Researcher: Which surface does this minibinder cover on its target, a PadR family DNA-binding transcriptional regulator?

Target: MKNKPNKPQRSPLALAVLAQLAEEPMHPYRMQQLIKERGKDEVINVRQRTGIYQTIDRLLREGLISVQGTLSEGGRPDRTMYELTEAGSEASKEWLREMLATQSREFPDFPAAVSFLTLLEPGDVLRQFEKREAALQEAVQRMDAQLLRYKETVPRVFMLEAEYGRAVAGAELEWLRAVIDDFRSGELSWNEEWLREVAERLRGSQ

Starting binder: MSKKERLEAFKKEVREFIERVKEINRQERRADGGGEDGASPEELDADNIFAADVAFSMILAWLRAN

Folding the sequences together gives this model.
Amino acid sequence: MKNKPNKPQRSPLALAVLAQLAEEPMHPYRMQQLIKERGKDEVINVRQRTGIYQTIDRLLREGLISVQGTLSEGGRPDRTMYELTEAGSEASKEWLREMLATQSREFPDFPAAVSFLTLLEPGDVLRQFEKREAALQEAVQRMDAQLLRYKETVPRVFMLEAEYGRAVAGAELEWLRAVIDDFRSGELSWNEEWLREVAERLRGSQ
Amino acid sequence: MSKKERLEAFKKEVREFIERVKEINRQERRADGGGEDGASPEELDADNIFAADVAFSMILAWLRAN
């Protein structure tokens, strides 16, 4: 045998589908509703309806889900009821172990934008960062208030997602404030003359 | 009792727990000077989303254990 079966591809959307079907069979429209109602659209991209249908098609091909009961007619995809298979249940656990244990490459907008900072003048960047700081401070305040309100009534295990989100937002805020301070002091700056001088130094330092 | 019947009984307990959490949150908003309603539509939506997420997490934990 030359080819081994590939592991089913994991994704946050595929995991969400499998987890929801662990509770009960459902159709794709209901899956999308629950993702939104449960706030998972803040961590899973579901803006494109075709993304969930492509995920369902793949999960079907891999045997991780099936059409509930005997499919007597080709129904419309958004009205078809799907259910979790035993293989799908096992895959969801394996994917969760891997997602918890390993880092994956992610490509969020902000780090990409930071890599192109010099397309703008330093003052322009500073103004955008100040707007971001204000929004992050408000977000952190809301997260702190929410954590405090539920700390005594909700078991901590159900708060871990919120704890993580607060920790990440707080770390970004601390970094951003330090960078803003460096912009304001002039320690972090650039202009055409400075860039030309840097390029000349690099050529001369051979 | 069947597993399905036990699950539905557990879901009822989860709903009751969630309603208690919502009541505590409403009381805290009132105490903080928010008045009897106490919350913007955005705050109420956020509370409902959080409650739905917690409820689902409890159901998943039950399914794993049963």

Modeller: A mostly helical patch, where the target's Ala19, Tyr150, Val154, Phe158 and Met159 lie among charged residues such as Glu23, Arg38, Lys40 and Arg149. All structures and binding changes here are computed, not measured.

Researcher: Is it bad news to mutate the binder's asparagine 25 to threonine, aspartate 32 to alanine and serine 57 to glutamine? Asn25 touches target Arg149 and Tyr150, Ser57 meets target Phe158, and Asp32 has no steady partner.

Modeller: No, good news in the prediction, so all three carry forward. Thr25 keeps only Arg149, while Gln57 adds a hydrogen bond to Phe158's backbone. No single mutation can take the credit.

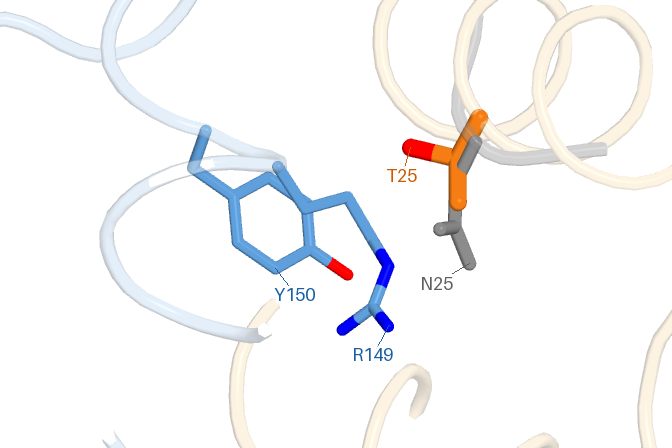
Asparagine 25 to threonine, old side chain gray and new orange, with target Arg149 and Tyr150 in blue. These views use one predicted model apiece and draw its polar contacts as dashes; the text follows the consensus of the predictions, so the two can differ.

Researcher: Would valine 21 to asparagine, phenylalanine 50 to tyrosine and leucine 63 to valine make binding worse or better? On the target, Val21 touches Tyr150 and Thr153; Phe50 touches Tyr150, Val154 and Met159; Leu63 touches Ala22 and Glu23.

Modeller: Far worse, as modelled. Asn21 hydrogen-bonds to Thr153, but Tyr50 loses Val154 and Met159, and Val63 only grazes Ala22. Added polarity and thinner packing may both hurt.

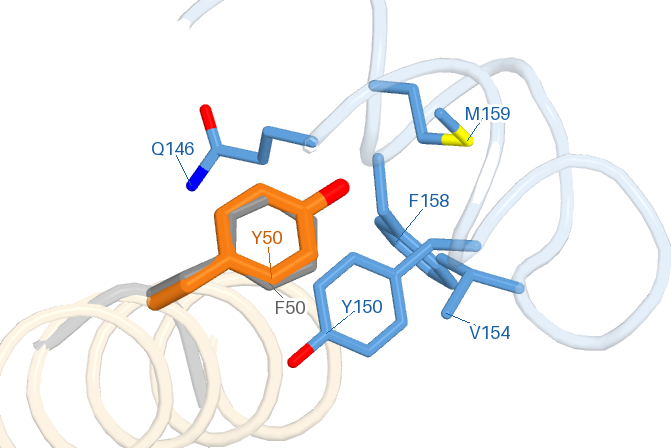
Phenylalanine 50 to tyrosine, with target Tyr150, Val154 and Met159.

Researcher: Does the mutant with proline 41 to alanine and isoleucine 49 to threonine bind more tightly than the best design so far? Only Ile49 steadily touches the target, at Arg38.

Modeller: No, less tightly, by prediction. Thr49 still meets Arg38 and Ala41 has no partner, so their contacts don't explain it.

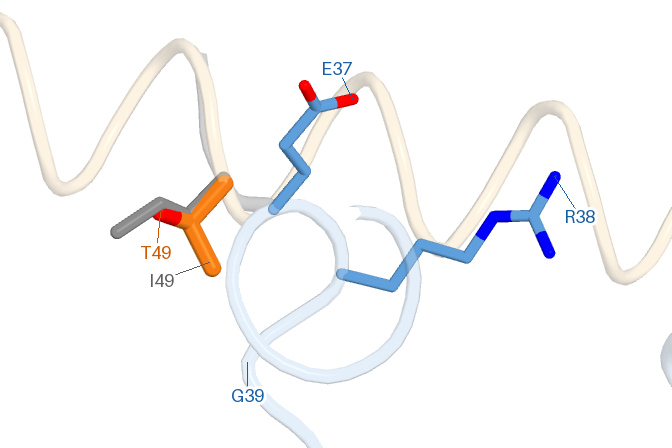
Isoleucine 49 to threonine, with target Glu37, Arg38 and Gly39.

Researcher: Is phenylalanine 56 to glutamine bad news? The ring rests against target Ala19, Gln20 and Arg38.

Modeller: Yes, predicted binding weakens. Gln56 keeps Arg38 and hydrogen-bonds to target Glu23, but binder Lys11 loses its salt bridge there. The new bond probably cannot replace the ring's packing.

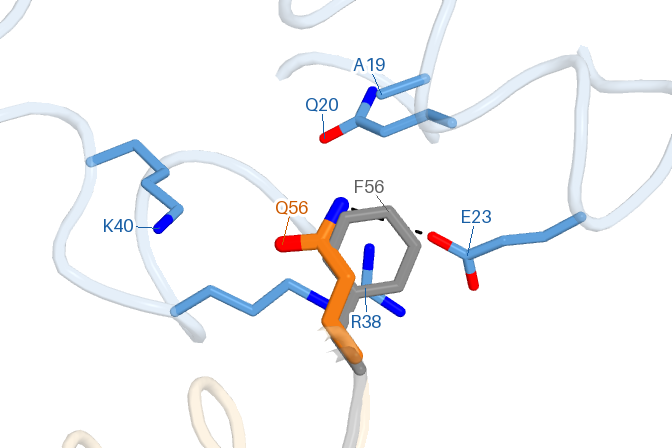
Phenylalanine 56 to glutamine, with target Ala19, Gln20, Glu23 and Arg38.

Researcher: Would lysine 11 to valine with phenylalanine 50 to isoleucine be worse or better? Lys11 forms salt bridges with target Glu23 and Glu24, while Phe50 sits by target Tyr150, Val154 and Met159.

Modeller: Worse, in the model. Val11 loses the bridges, and Ile50 touches only target Gln146 and Tyr150. Either loss could be responsible.

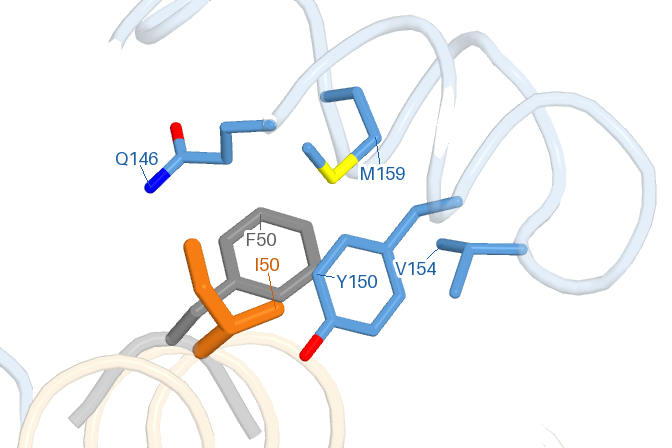
Phenylalanine 50 to isoleucine, with target Gln146, Tyr150 and Met159.

Researcher: Does glutamate 28 to phenylalanine with phenylalanine 50 to valine tighten binding? Glu28 grazes target Arg149, and Phe50 has those same partners.

Modeller: No, predicted binding is about as tight. Phe28 lies against target Leu148 and Arg149, and Val50 against Gln146, Tyr150 and Met159. Position 50 may not need a ring, unless Phe28 masks a loss.

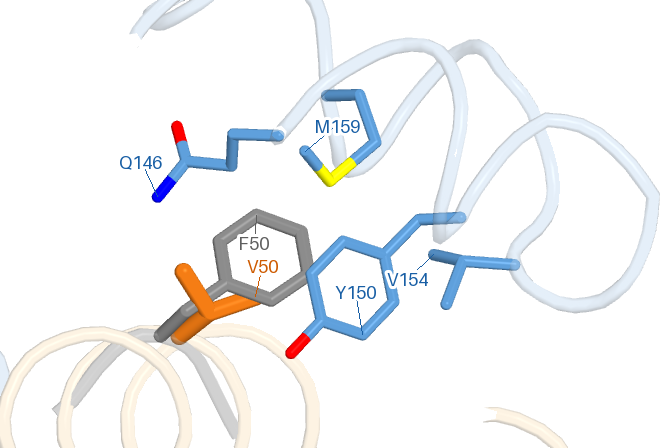
Phenylalanine 50 to valine, with target Gln146, Tyr150 and Met159.

Researcher: Is phenylalanine 56 to valine, at the contact with target Ala19, Gln20 and Arg38, bad news?

Modeller: Yes, the prediction is far worse. The binder cannot be placed reliably, so its new contacts are unknown. Valine is probably too small to span that patch.

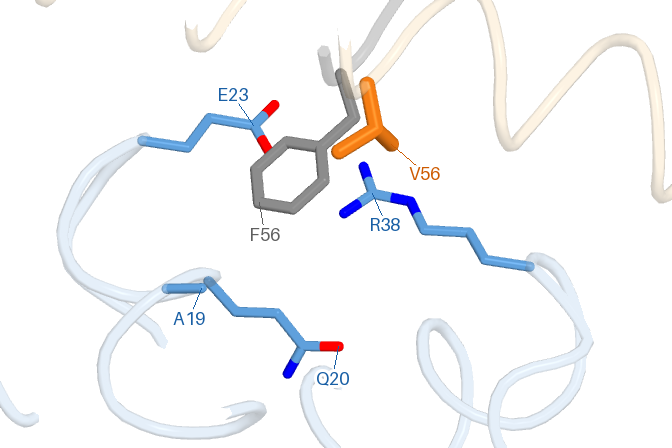
Phenylalanine 56 to valine, with target Ala19, Gln20 and Arg38.

Researcher: Would alanine 51 to leucine make binding worse or better? Ala51 makes no lasting target contact.

Modeller: Better, as computed, and it carries forward. Leu51 reaches target Tyr150, likely filling space beside the ring. Binder Glu43 also gains a salt bridge with target Arg149.

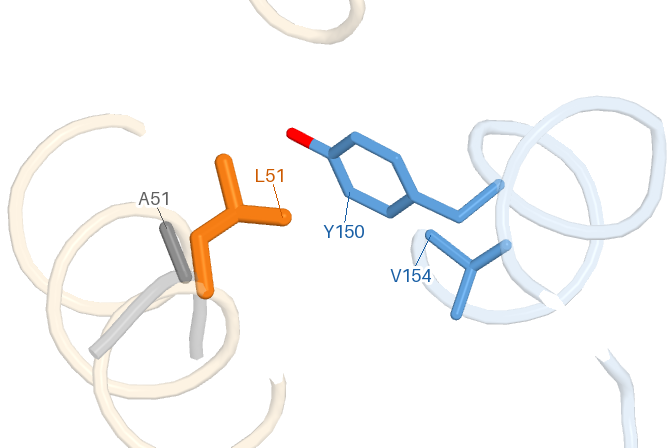
Alanine 51 to leucine, with target Tyr150 and Val154.

Researcher: Does the leucine 60 to methionine mutant bind more tightly? Leu60 rests on target Ala19.

Modeller: No, about as tightly, by prediction. Met60 only brushes Ala19, suggesting this contact tolerates some loosening.

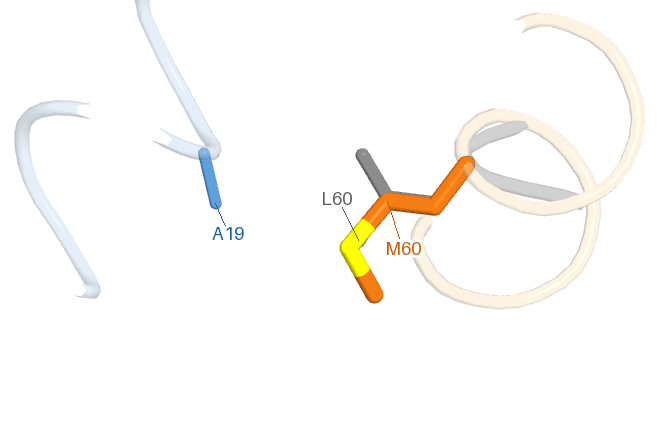
Leucine 60 to methionine, with target Ala19.

Researcher: Is glutamine 57 to leucine bad news? Gln57 lies against target Phe158 and hydrogen-bonds to its backbone.

Modeller: No, neither good nor bad in the model. Leu57 keeps the packing without the bond, so the bond may matter little, or extra hydrophobic contact may compensate.

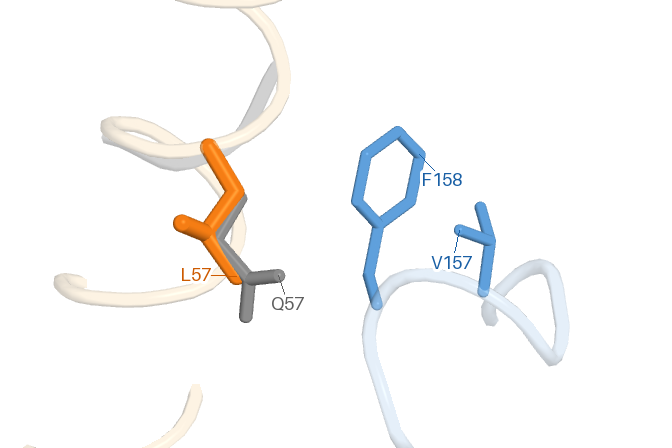
Glutamine 57 to leucine, with target Val157 and Phe158.

Researcher: Would phenylalanine 50 to leucine with arginine 64 to alanine be worse or better? Phe50 now touches target Gln146, Tyr150 and Met159, while Arg64 has no steady partner.

Modeller: Better, by prediction, and both join the best design so far. Their contacts are unchanged and leave the gain unexplained. Leucine may fit more comfortably, or alanine may help indirectly.

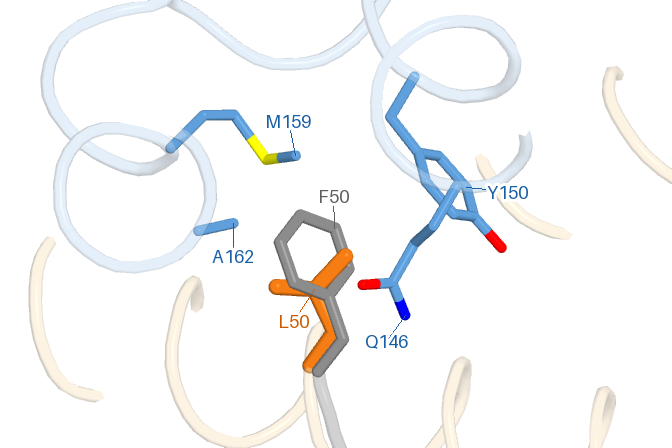
Phenylalanine 50 to leucine, with target Gln146, Tyr150 and Met159.

Researcher: Do threonine 25 to tryptophan, leucine 51 to phenylalanine and aspartate 53 to tyrosine tighten binding? On the target, Thr25 grazes Arg149 and Tyr150, Leu51 meets Tyr150, and Asp53 touches Arg38 and pairs with Lys40 near Glu161.

Modeller: No, expected binding is far weaker. Trp25 meets Arg149 and Phe51 keeps Tyr150, but Tyr53 touches Lys40 without a salt bridge. Lost charge or crowding could be responsible.

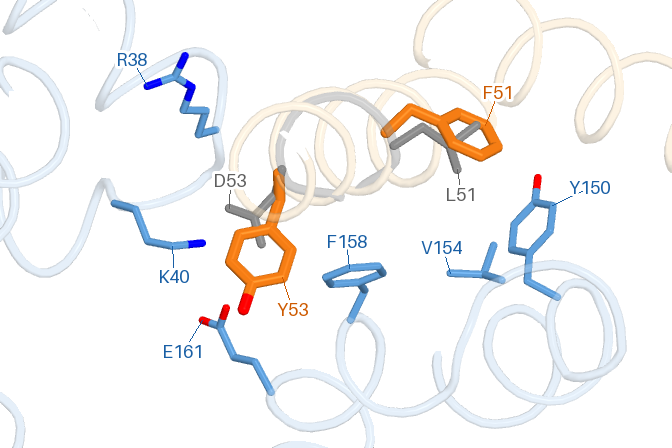
Aspartate 53 to tyrosine and leucine 51 to phenylalanine, with target Lys40 and Tyr150.

Researcher: Is valine 54 to isoleucine with leucine 60 to phenylalanine bad news? Val54 nestles against target Val154 and Phe158, and Leu60 against Ala19.

Modeller: Yes, modelled binding is worse. The partners stay the same, so perhaps one or both larger side chains fit poorly.

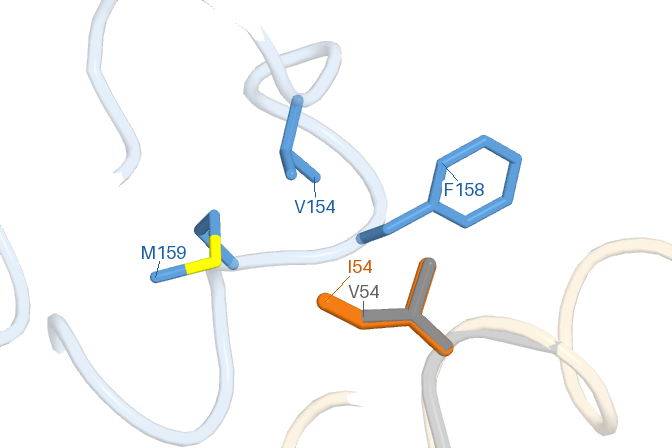
Valine 54 to isoleucine, with target Val154, Phe158 and Met159.

Researcher: Would valine 54 to tyrosine alone, against that same target pair, be worse or better?

Modeller: Far worse, as predicted. Tyr54 keeps both and adds target Met159, but its bulky, polar-tipped ring probably overfills a space suited to valine.

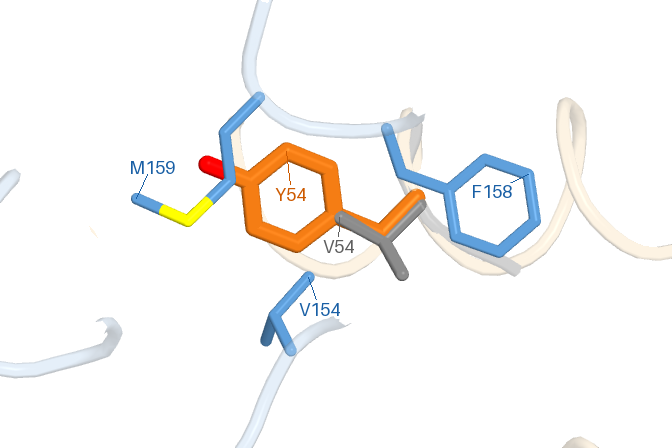
Valine 54 to tyrosine, with target Val154, Phe158 and Met159.

Researcher: Do glutamate 43 to aspartate, aspartate 53 to asparagine and valine 54 to phenylalanine tighten binding? The acids pair with target Arg149 and Lys40 respectively, and Val54 meets target Val154 and Phe158.

Modeller: No, computed binding is far weaker. On the target, Asp43 switches to Arg142, Asn53 hydrogen-bonds to Lys40 and Glu161, and Phe54 adds Pro155. Bulk at 54 is again a suspect, though the altered salt bridges may contribute.

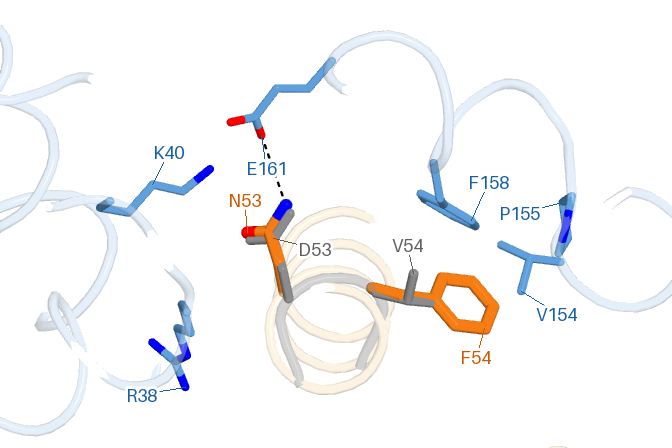
Aspartate 53 to asparagine and valine 54 to phenylalanine, with target Lys40, Val154 and Phe158.

Researcher: Is glutamate 28 to aspartate bad news? Glu28 just brushes target Arg149.

Modeller: No, the prediction hardly moves. The shorter Asp28 loses that contact, which likely contributes little.

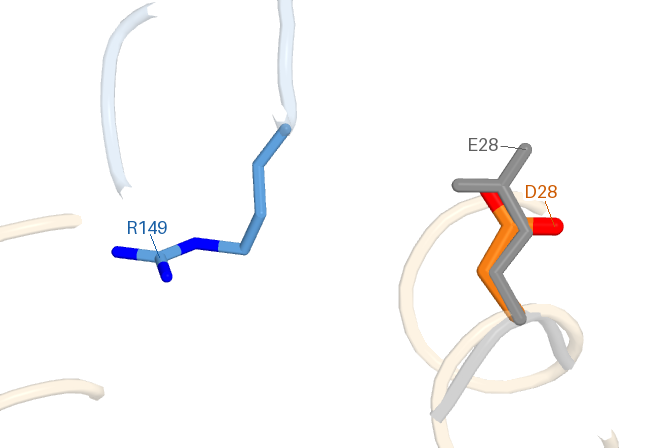
Glutamate 28 to aspartate, with target Arg149.

Researcher: Would isoleucine 49 to histidine be worse or better? Ile49 leans on target Arg38.

Modeller: Neither, as modelled. His49 shifts to target Glu37 and Gly39, perhaps an even exchange.

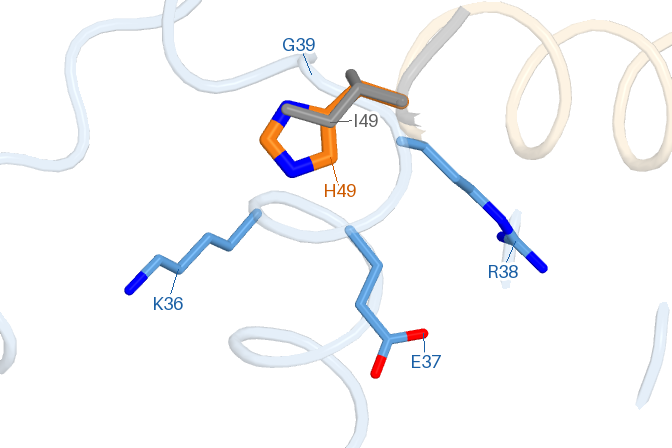
Isoleucine 49 to histidine, with target Glu37, Arg38 and Gly39.

Researcher: Which design ranks best overall?

Modeller: The one carrying Thr25, Ala32, Leu50, Leu51, Gln57 and Ala64. Its predicted binding is far better than the start's, with a confidently modelled interface.

Final binder: MSKKERLEAFKKEVREFIERVKEITRQERRAAGGGEDGASPEELDADNILLADVAFQMILAWLAAN

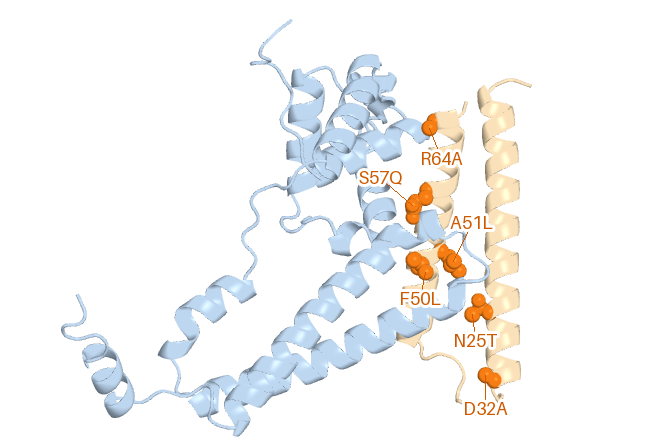
The final complex, target pale blue and binder pale orange, with side chains that differ from the start as orange spheres.

Researcher: What does this target want from a binder?

Modeller: The predictions favor well-sized hydrophobic side chains along the binder's second helix. Single mutations give the clearest support for a phenylalanine ring at 56 over target Ala19, Gln20 and Arg38, leucine at 51 against target Tyr150, and compact valine at 54 against target Val154 and Phe158. Leucine appears to suit 50, and glutamine or leucine serves at 57.

With less certainty, because those mutations come in groups, they favor keeping binder Lys11, Glu43 and Asp53 paired with opposite charges on the target. They disfavor a small or polar replacement at 56 and an aromatic ring at 54, even when it makes new contacts.